# Fitting a Minibinder to a CoA-Binding Protein

The surface covered by the binder belonged to a CoA-binding protein from Acidobacteriota. It took in the start of the target chain, a helix bearing aromatic and charged side chains, and loops near the end of the chain. A 93-residue minibinder lay across it with two helices. All structures and changes in binding described here came from prediction, with no laboratory measurement.

Target sequence: MFGPVSDGMRLFHSKSSVAVVGYSENPDRVVGKITSFLIEEGNRVTGINPKHNGAPEAKIPVKQKLADLEEAVDIIQVFRNSTALPDLAKEILSLPWRPKMVWCQQGVFHFQFQELLEREGIPVVMDACPYALRSYL

Starting binder sequence: MSEELREVREIREGVDRDLNEFDREYREFRSRNSRRLERLEEAARRSGSPAVARAAEAYAAALQEALRRYEETENRLLSVLVRLIDAERELRQ

Predicted complex (target, then binder):
Amino acid sequence: MFGPVSDGMRLFHSKSSVAVVGYSENPDRVVGKITSFLIEEGNRVTGINPKHNGAPEAKIPVKQKLADLEEAVDIIQVFRNSTALPDLAKEILSLPWRPKMVWCQQGVFHFQFQELLEREGIPVVMDACPYALRSYL
Amino acid sequence: MSEELREVREIREGVDRDLNEFDREYREFRSRNSRRLERLEEAARRSGSPAVARAAEAYAAALQEALRRYEETENRLLSVLVRLIDAERELRQ
Repeated sequence: MFGPVSDGMRLFHSKSSVAVVGYSENPDRVVGKITSFLIEEGNRVTGINPKHNGAPEAKIPVKQKLADLEEAVDIIQVFRNSTALPDLAKEILSLPWRPKMVWCQQGVFHFQFQELLEREGIPVVMDACPYALRSYL
Repeated sequence: MSEELREVREIREGVDRDLNEFDREYREFRSRNSRRLERLEEAARRSGSPAVARAAEAYAAALQEALRRYEETENRLLSVLVRLIDAERELRQ
């Protein structure tokens, strides 16, 4: 479920590339705070939001889907409802590249999602907040 | 280093070890039983047996419940770990 939290925090502290699935410009969403934290740690962050309309206001690049990324990312950070995770697994496994890790935010988990990705060699952390763990390591 | 800081750090390290060991057990349990359930579901499809299908449904429900208990335990231990990390940082000031 939680997966290799120490490995994930090491990656977040190592100036990684990160795709934030479920990215939102809505200030009421926690994803904004976590995205800001990841940027402050030196990571290169791209938002993934299928409803993105190309408006120029975003602090970070935004793409509509993972397949639109021009390069692999080190970490896929997930803020989607847990019920969306089975479809997300199919999307991730259809990419021509693999992340080093998938990290699902606190409150986000699906046991079959983790099983499927780990069978394919992709470590999965679930139900954890990287900000809460920021001093870990 | 104060004696309190050393003690809290030692406890935090123990909780970290226990959480890592528990997570390993969870992953082995999840993988083993997911594969068994998949085989039983396939057998139900091949046989067309209502009894096998009912067994697969009961197993799926029991597995989901067991995995939720792992999630609850690990979540609680992780919450404790975070509090211990914060306490260490405070004591270092």

Each mutant was made from the working design, the best binder up to that point, and was compared with it.

## The charged helix and the terminal loop

R30Q, in the binder's first helix, was predicted to diminish binding greatly. Arg30 had formed salt bridges with the target's Glu115 and Glu118, hydrogen-bonded to Gln114, and packed against Gln114 and Glu115. The mutant could not be placed on the target with confidence. Glutamine can hydrogen-bond but is shorter and neutral, so the lost reach and charge were the likely causes. Arg30 stayed.

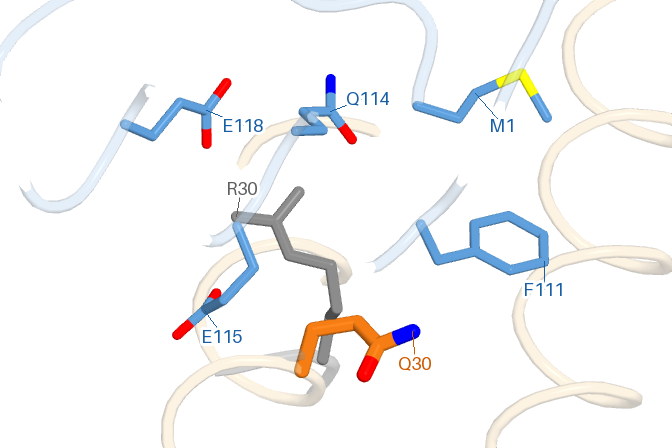
R30Q laid onto the earlier design's pose near target Gln114, Glu115 and Glu118, with the old side chain gray, the new one orange and target residues blue. These views use one predicted model apiece and draw its polar contacts as dashes; some don't hold up in repeat predictions, and the text doesn't count them.

The calculation favored R89K, near the end of the second helix. Arg89 had hydrogen-bonded to the target's Ser135, and lysine bonded to that residue's backbone. Elsewhere, binder Asn20 gained contact with target Met1 and binder Leu78 with target Val5, while binder Asp16 lost its hydrogen bond to target Tyr136. Since the positive charge was preserved, the benefit may have come from a small resettling of the binder. This mutant became the working design.

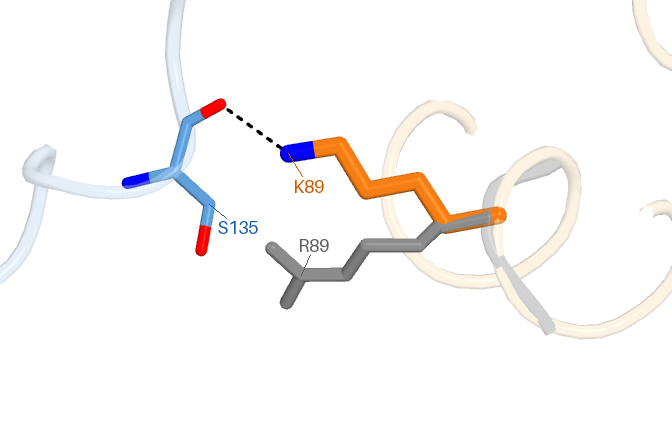
R89K beside target Ser135, with the old binder laid onto the new pose.

R30E was strongly disfavored by the calculation and was discarded. No reliable complex emerged to replace the one in which arginine had reached the target's Gln114, Glu115 and Glu118. Glutamate would bring a negative charge toward two acidic side chains, but neutral glutamine had also fared badly, suggesting that the site needed what arginine supplied and that avoiding repulsion was not enough.

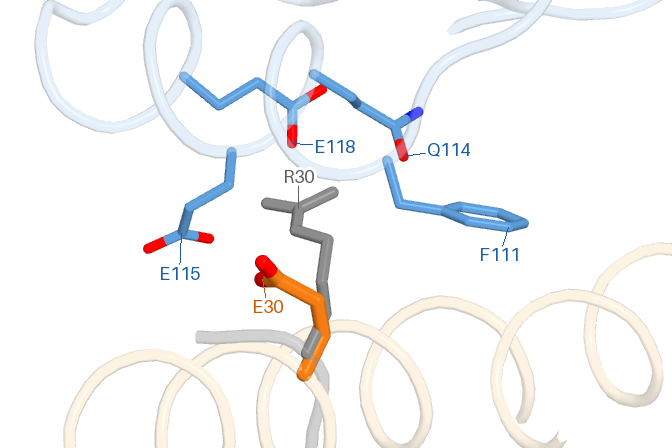
R30E laid onto the earlier design's pose near target Gln114, Glu115 and Glu118.

## The aromatic patch and its surroundings

L67N, in the second helix, brought a large predicted drop in binding. Leu67 had packed against the target's Phe111, whereas the mutant's position on the target was uncertain. Asparagine offers little nonpolar surface to an aromatic ring, and its amide is costly to bury without hydrogen-bond partners, which could explain the result. Leucine was retained.

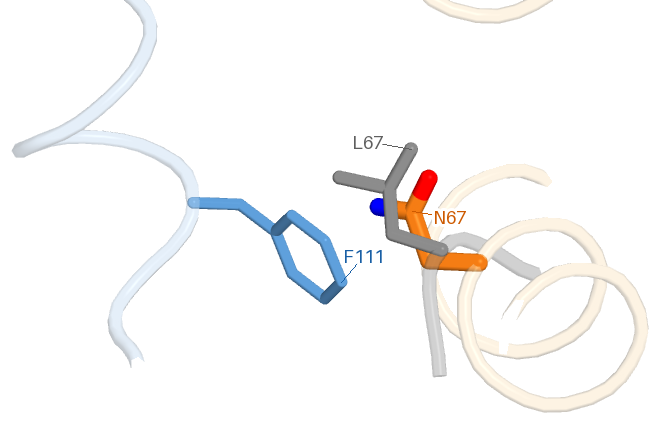
L67N beside target Phe111.

The calculation also heavily disfavored E38Q, in the first helix. Glu38 had made a salt bridge with the target's Arg119, and the mutant yielded no trustworthy arrangement of the two proteins. Glutamine has nearly the shape of glutamate, so the comparison pointed to charge as the important property. The working design kept Glu38.

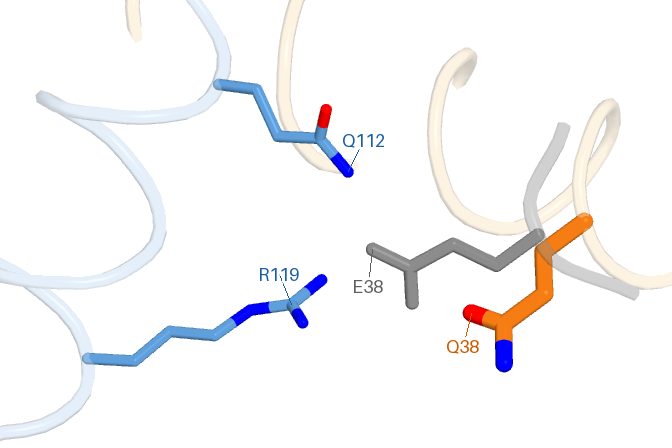
E38Q near target Gln112 and Arg119.

E71N, in the second helix, was predicted to boost binding and was carried forward. Glu71 had packed against the target's Phe111 and Asp127, placing two negative charges close together. Asparagine instead lay against target Phe109 and hydrogen-bonded to the backbone of Met126. Neighboring contacts shifted too: binder Tyr26 traded Phe111 for Phe109, binder Arg30 and Leu63 gained Phe111, and binder Asn20 stopped packing on Met1. Relief of the repulsion plausibly allowed a better fit around the aromatic rings.

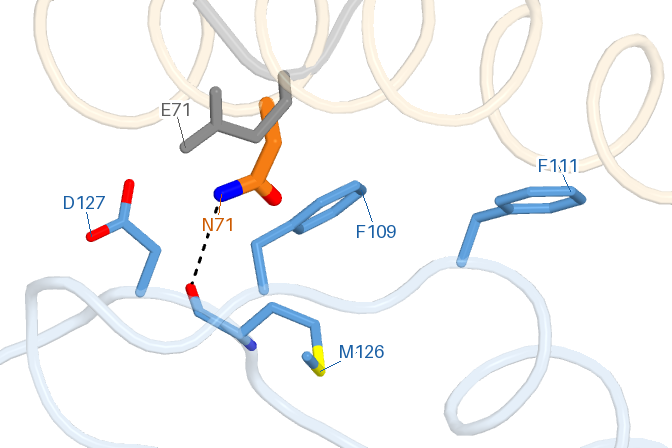
E71N among target Phe109, Phe111, Met126 and Asp127.

L67M was disfavored by the calculation, so leucine remained. Leu67 now rested on the target's Phe109 and Phe111, and the longer methionine kept those partners while reaching His110, Gln114 and Met126. However, binder Tyr26 lost its packing on Phe109 and Gln114 and its hydrogen bond to Gln114. Methionine may have gained its wider reach at the expense of this neighbor, a reminder that a substitution must be judged across the whole interface.

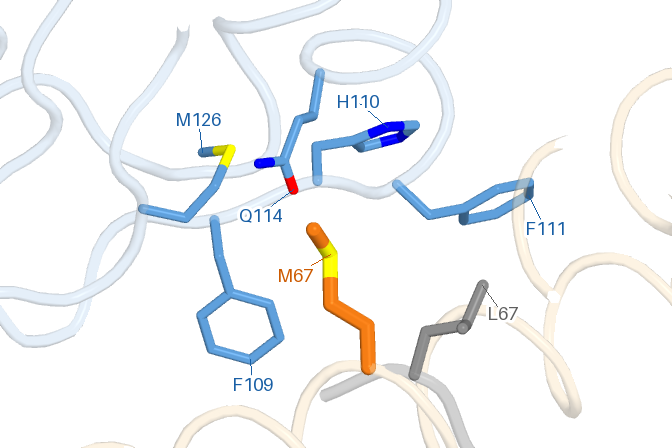
L67M among target Phe109, His110, Phe111, Gln114 and Met126.

A66I left predicted binding essentially unchanged and was not adopted. Although position 66 adjoined Leu67 in the binder, neither alanine nor isoleucine made lasting contact with the target. Successive residues in a helix point in different directions, so the added nonpolar bulk apparently had no target surface to cover.

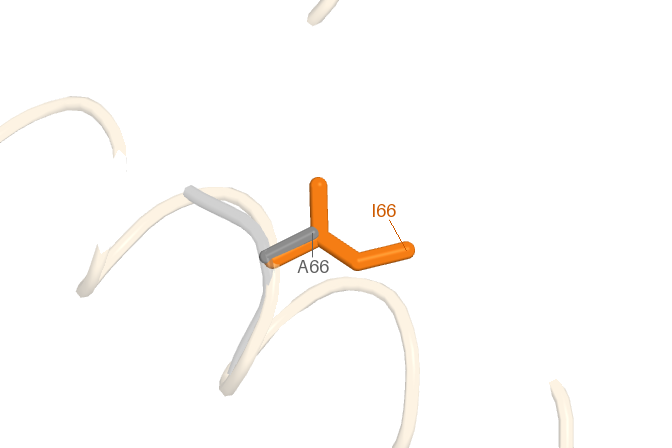
A66I, with no target residue close enough to be drawn.

The calculation was similarly indifferent to R69E, which was set aside. Neither side chain engaged the target consistently from this second-helix position, probably explaining why a charge reversal was tolerated. Binder Lys89 regained a hydrogen bond to the backbone of target Ser135, and binder Asn71 lost its bond to the backbone of target Met126, with no net effect.

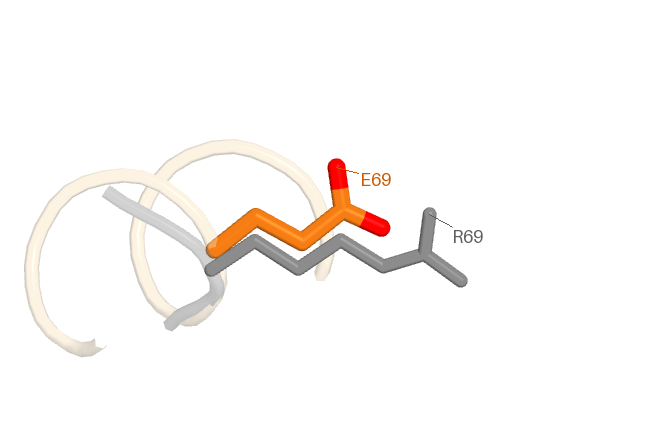
R69E, with no target residue near enough to be shown.

## The margins of the interface

D16E, in the first helix, was neither favored nor disfavored. Asp16 had hydrogen-bonded to the backbone of the target's Met1 and Phe2 and packed against Met1, while the longer glutamate only grazed Met1 and Tyr136. Chain ends are often mobile, which may be why these bonds counted for little. Aspartate stayed.

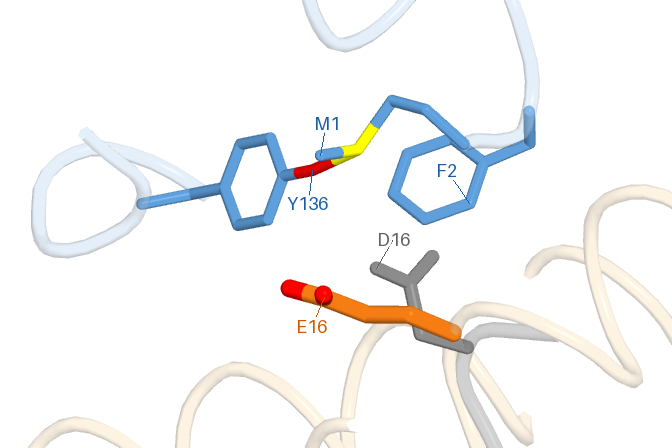
D16E near target Met1, Phe2 and Tyr136.

Predicted binding held steady with R68W, and the substitution was not kept. Arg68, in the second helix, had packed against the target's Phe109, and tryptophan touched both Phe109 and Asp127. Binder Asn71 meanwhile switched its hydrogen bond from the Met126 backbone to Asp127. The long arm of arginine may already have covered Phe109 about as usefully as a large ring could.

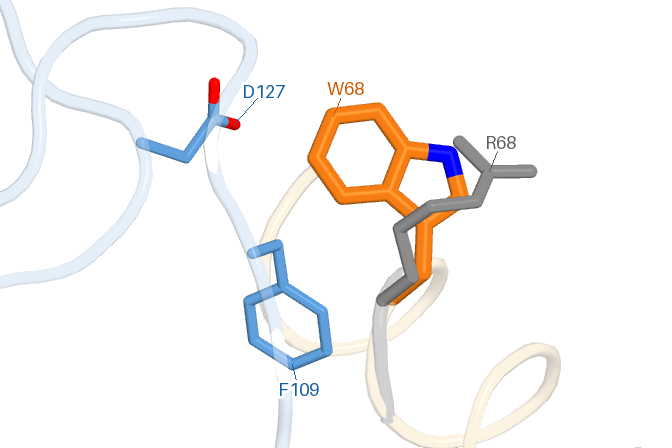
R68W beside target Phe109 and Asp127.

R35H made no appreciable difference to the calculation and was left behind. Arg35, in the first helix, had stood near the like-charged target Arg119, whereas the shorter, mostly neutral histidine only brushed Glu115 and Arg119. Binder Ser31 also lost its hydrogen bond to Glu115. Either water had already softened the repulsion, or this loss may have offset its removal.

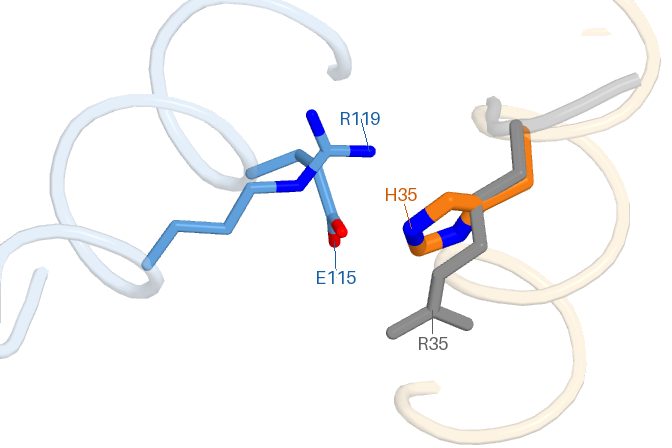
R35H near target Glu115 and Arg119.

## Along the two binder helices

D23H and L81A, introduced together, were predicted to boost binding, and both entered the working design. In the first helix, histidine packed against the target's Phe2, as aspartate had. In the second, alanine preserved leucine's contact with target Tyr136. Elsewhere, binder Asp16 gained a hydrogen bond to Tyr136, Asn20 gained one to the backbone of target Gly3, and Asn71 exchanged the Met126 backbone for Asp127. Histidine might suit an aromatic neighbor better than a carboxylate does, and alanine might allow a closer approach, but neither substitution was tested alone, so the credit could not be divided.

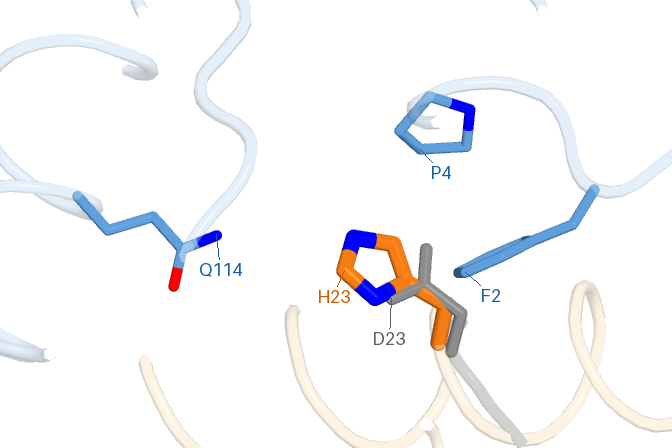
D23H near target Phe2, Pro4 and Gln114.

S31H was predicted neither to boost nor to diminish binding. Ser31, in the first helix, had hydrogen-bonded to the target's Glu115, and histidine kept that bond while adding packing against the same residue. Either side chain could evidently serve as a polar partner, and the extra contact seemed to add little. Serine was retained.

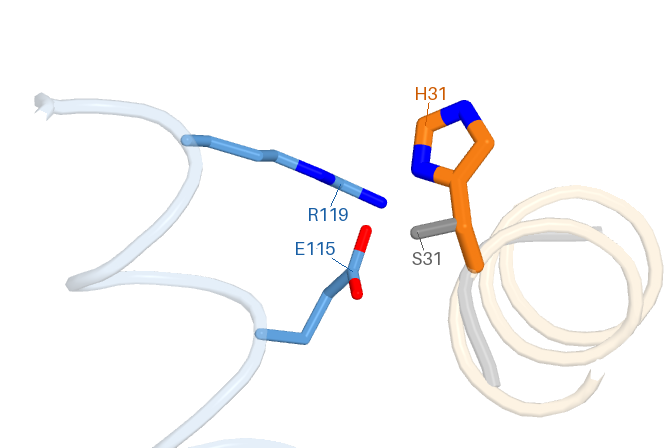
S31H near target Glu115 and Arg119.

With N71L, the calculation again showed no real preference, so Asn71 remained. Leucine kept the packing on the target's Phe109 but could not preserve the hydrogen bond to Asp127. Binder Glu74 gained contact with target Phe2, and binder Tyr26 lost Phe109. Since polar and nonpolar neutral residues performed alike, the earlier gain at position 71 probably owed more to removing glutamate than to a particular hydrogen bond.

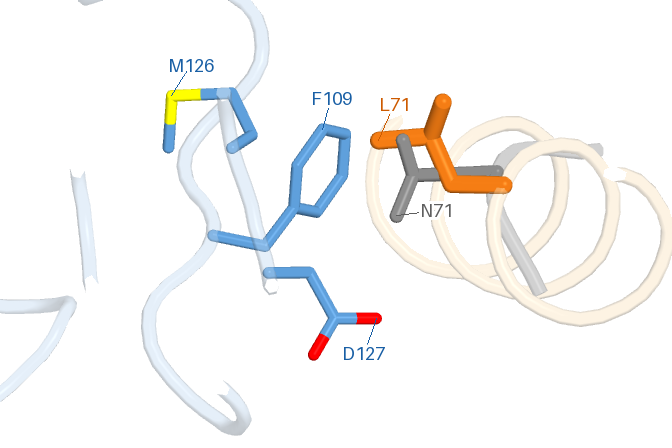
N71L among target Phe109, Met126 and Asp127.

R27K, in the first helix, had little effect on predicted binding and was passed over. Arg27 had formed a salt bridge with the target's Glu118, which lysine scarcely reached. The bridge appeared dispensable, perhaps because lysine kept a positive charge nearby and binder Arg30 also paired with Glu118.

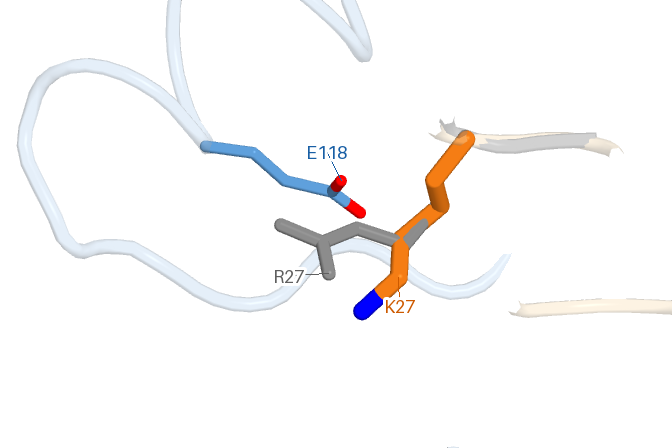
R27K beside target Glu118.

The calculation treated R12G as neutral, and it was not carried forward. Arg12 had only skimmed the target's Met1, and glycine made no persistent contact. There was little interaction to lose, although glycine's general tendency to destabilize helices made it an unattractive choice within the first helix.

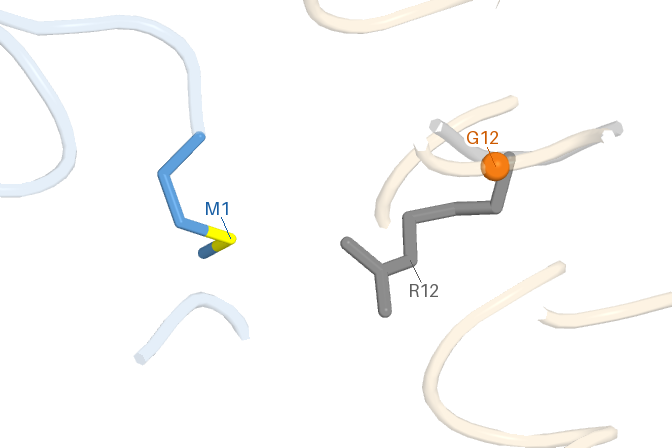
R12G near target Met1.

L67N, now tried in the updated working design, was again predicted to diminish binding sharply and was rejected. Leucine had packed against both Phe109 and Phe111 of the target, but asparagine retained only Phe111. As with methionine, binder Tyr26 lost its contacts with target Phe109 and Gln114. Leu67 thus appeared both to cover the rings and to support the fit of its neighbor.

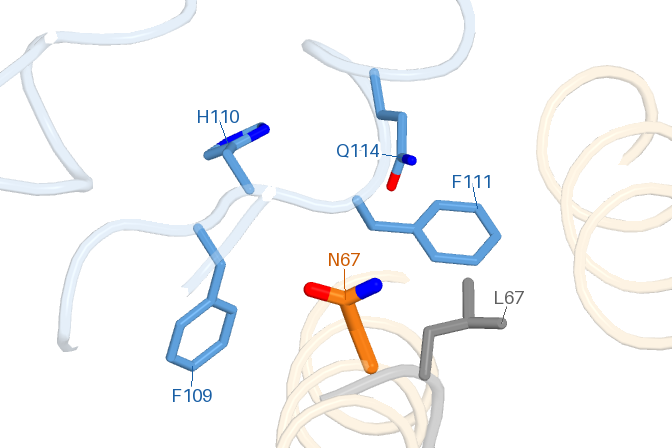
L67N among target Phe109, His110, Phe111 and Gln114.

## The interface as a whole

The best design combined R89K, E71N, D23H and L81A. Its complex was modelled with confidence, and the calculation strongly favored it over the starting binder.

Final binder sequence: MSEELREVREIREGVDRDLNEFHREYREFRSRNSRRLERLEEAARRSGSPAVARAAEAYAAALQEALRRYNETENRLLSVAVRLIDAEKELRQ

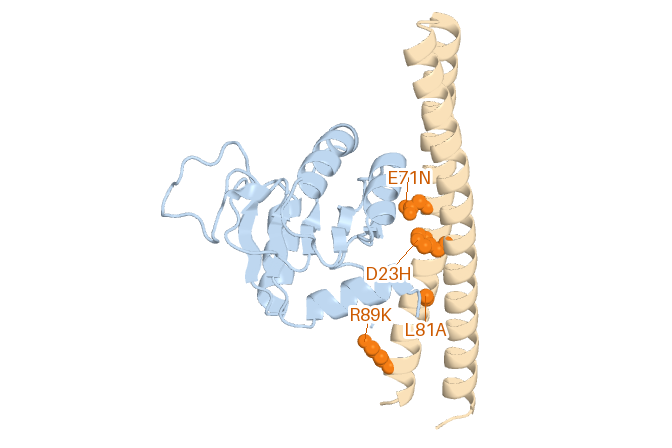
The final complex, with the target pale blue, the binder pale orange and side chains that differ from the start as orange spheres.

The predictions favored a nonpolar core flanked by complementary charges. Binder position 67 was best served by leucine against the target's Phe109 and Phe111, with binder Tyr26, itself never substituted, lying against Phe109 and Gln114. Position 30 called for arginine facing target Glu115 and Glu118, and position 38 for a negative charge facing target Arg119. Near target Asp127, position 71 did well with a neutral side chain, either asparagine or leucine.

Farther out, the calculation favored lysine at 89, although its bond to target Ser135 did not persist in the final model. It also favored histidine at 23 and alanine at 81 as a pair, against target Phe2 and Tyr136 respectively. Binder positions 12, 16, 27, 31, 35, 66, 68 and 69 tolerated the substitutions tried without predicted gain. The choices to avoid, according to the predictions, were neutralizing Arg30 or Glu38, reversing the charge at 30, leaving an acid at 71, and replacing Leu67 with a polar amide or a longer, flexible methionine.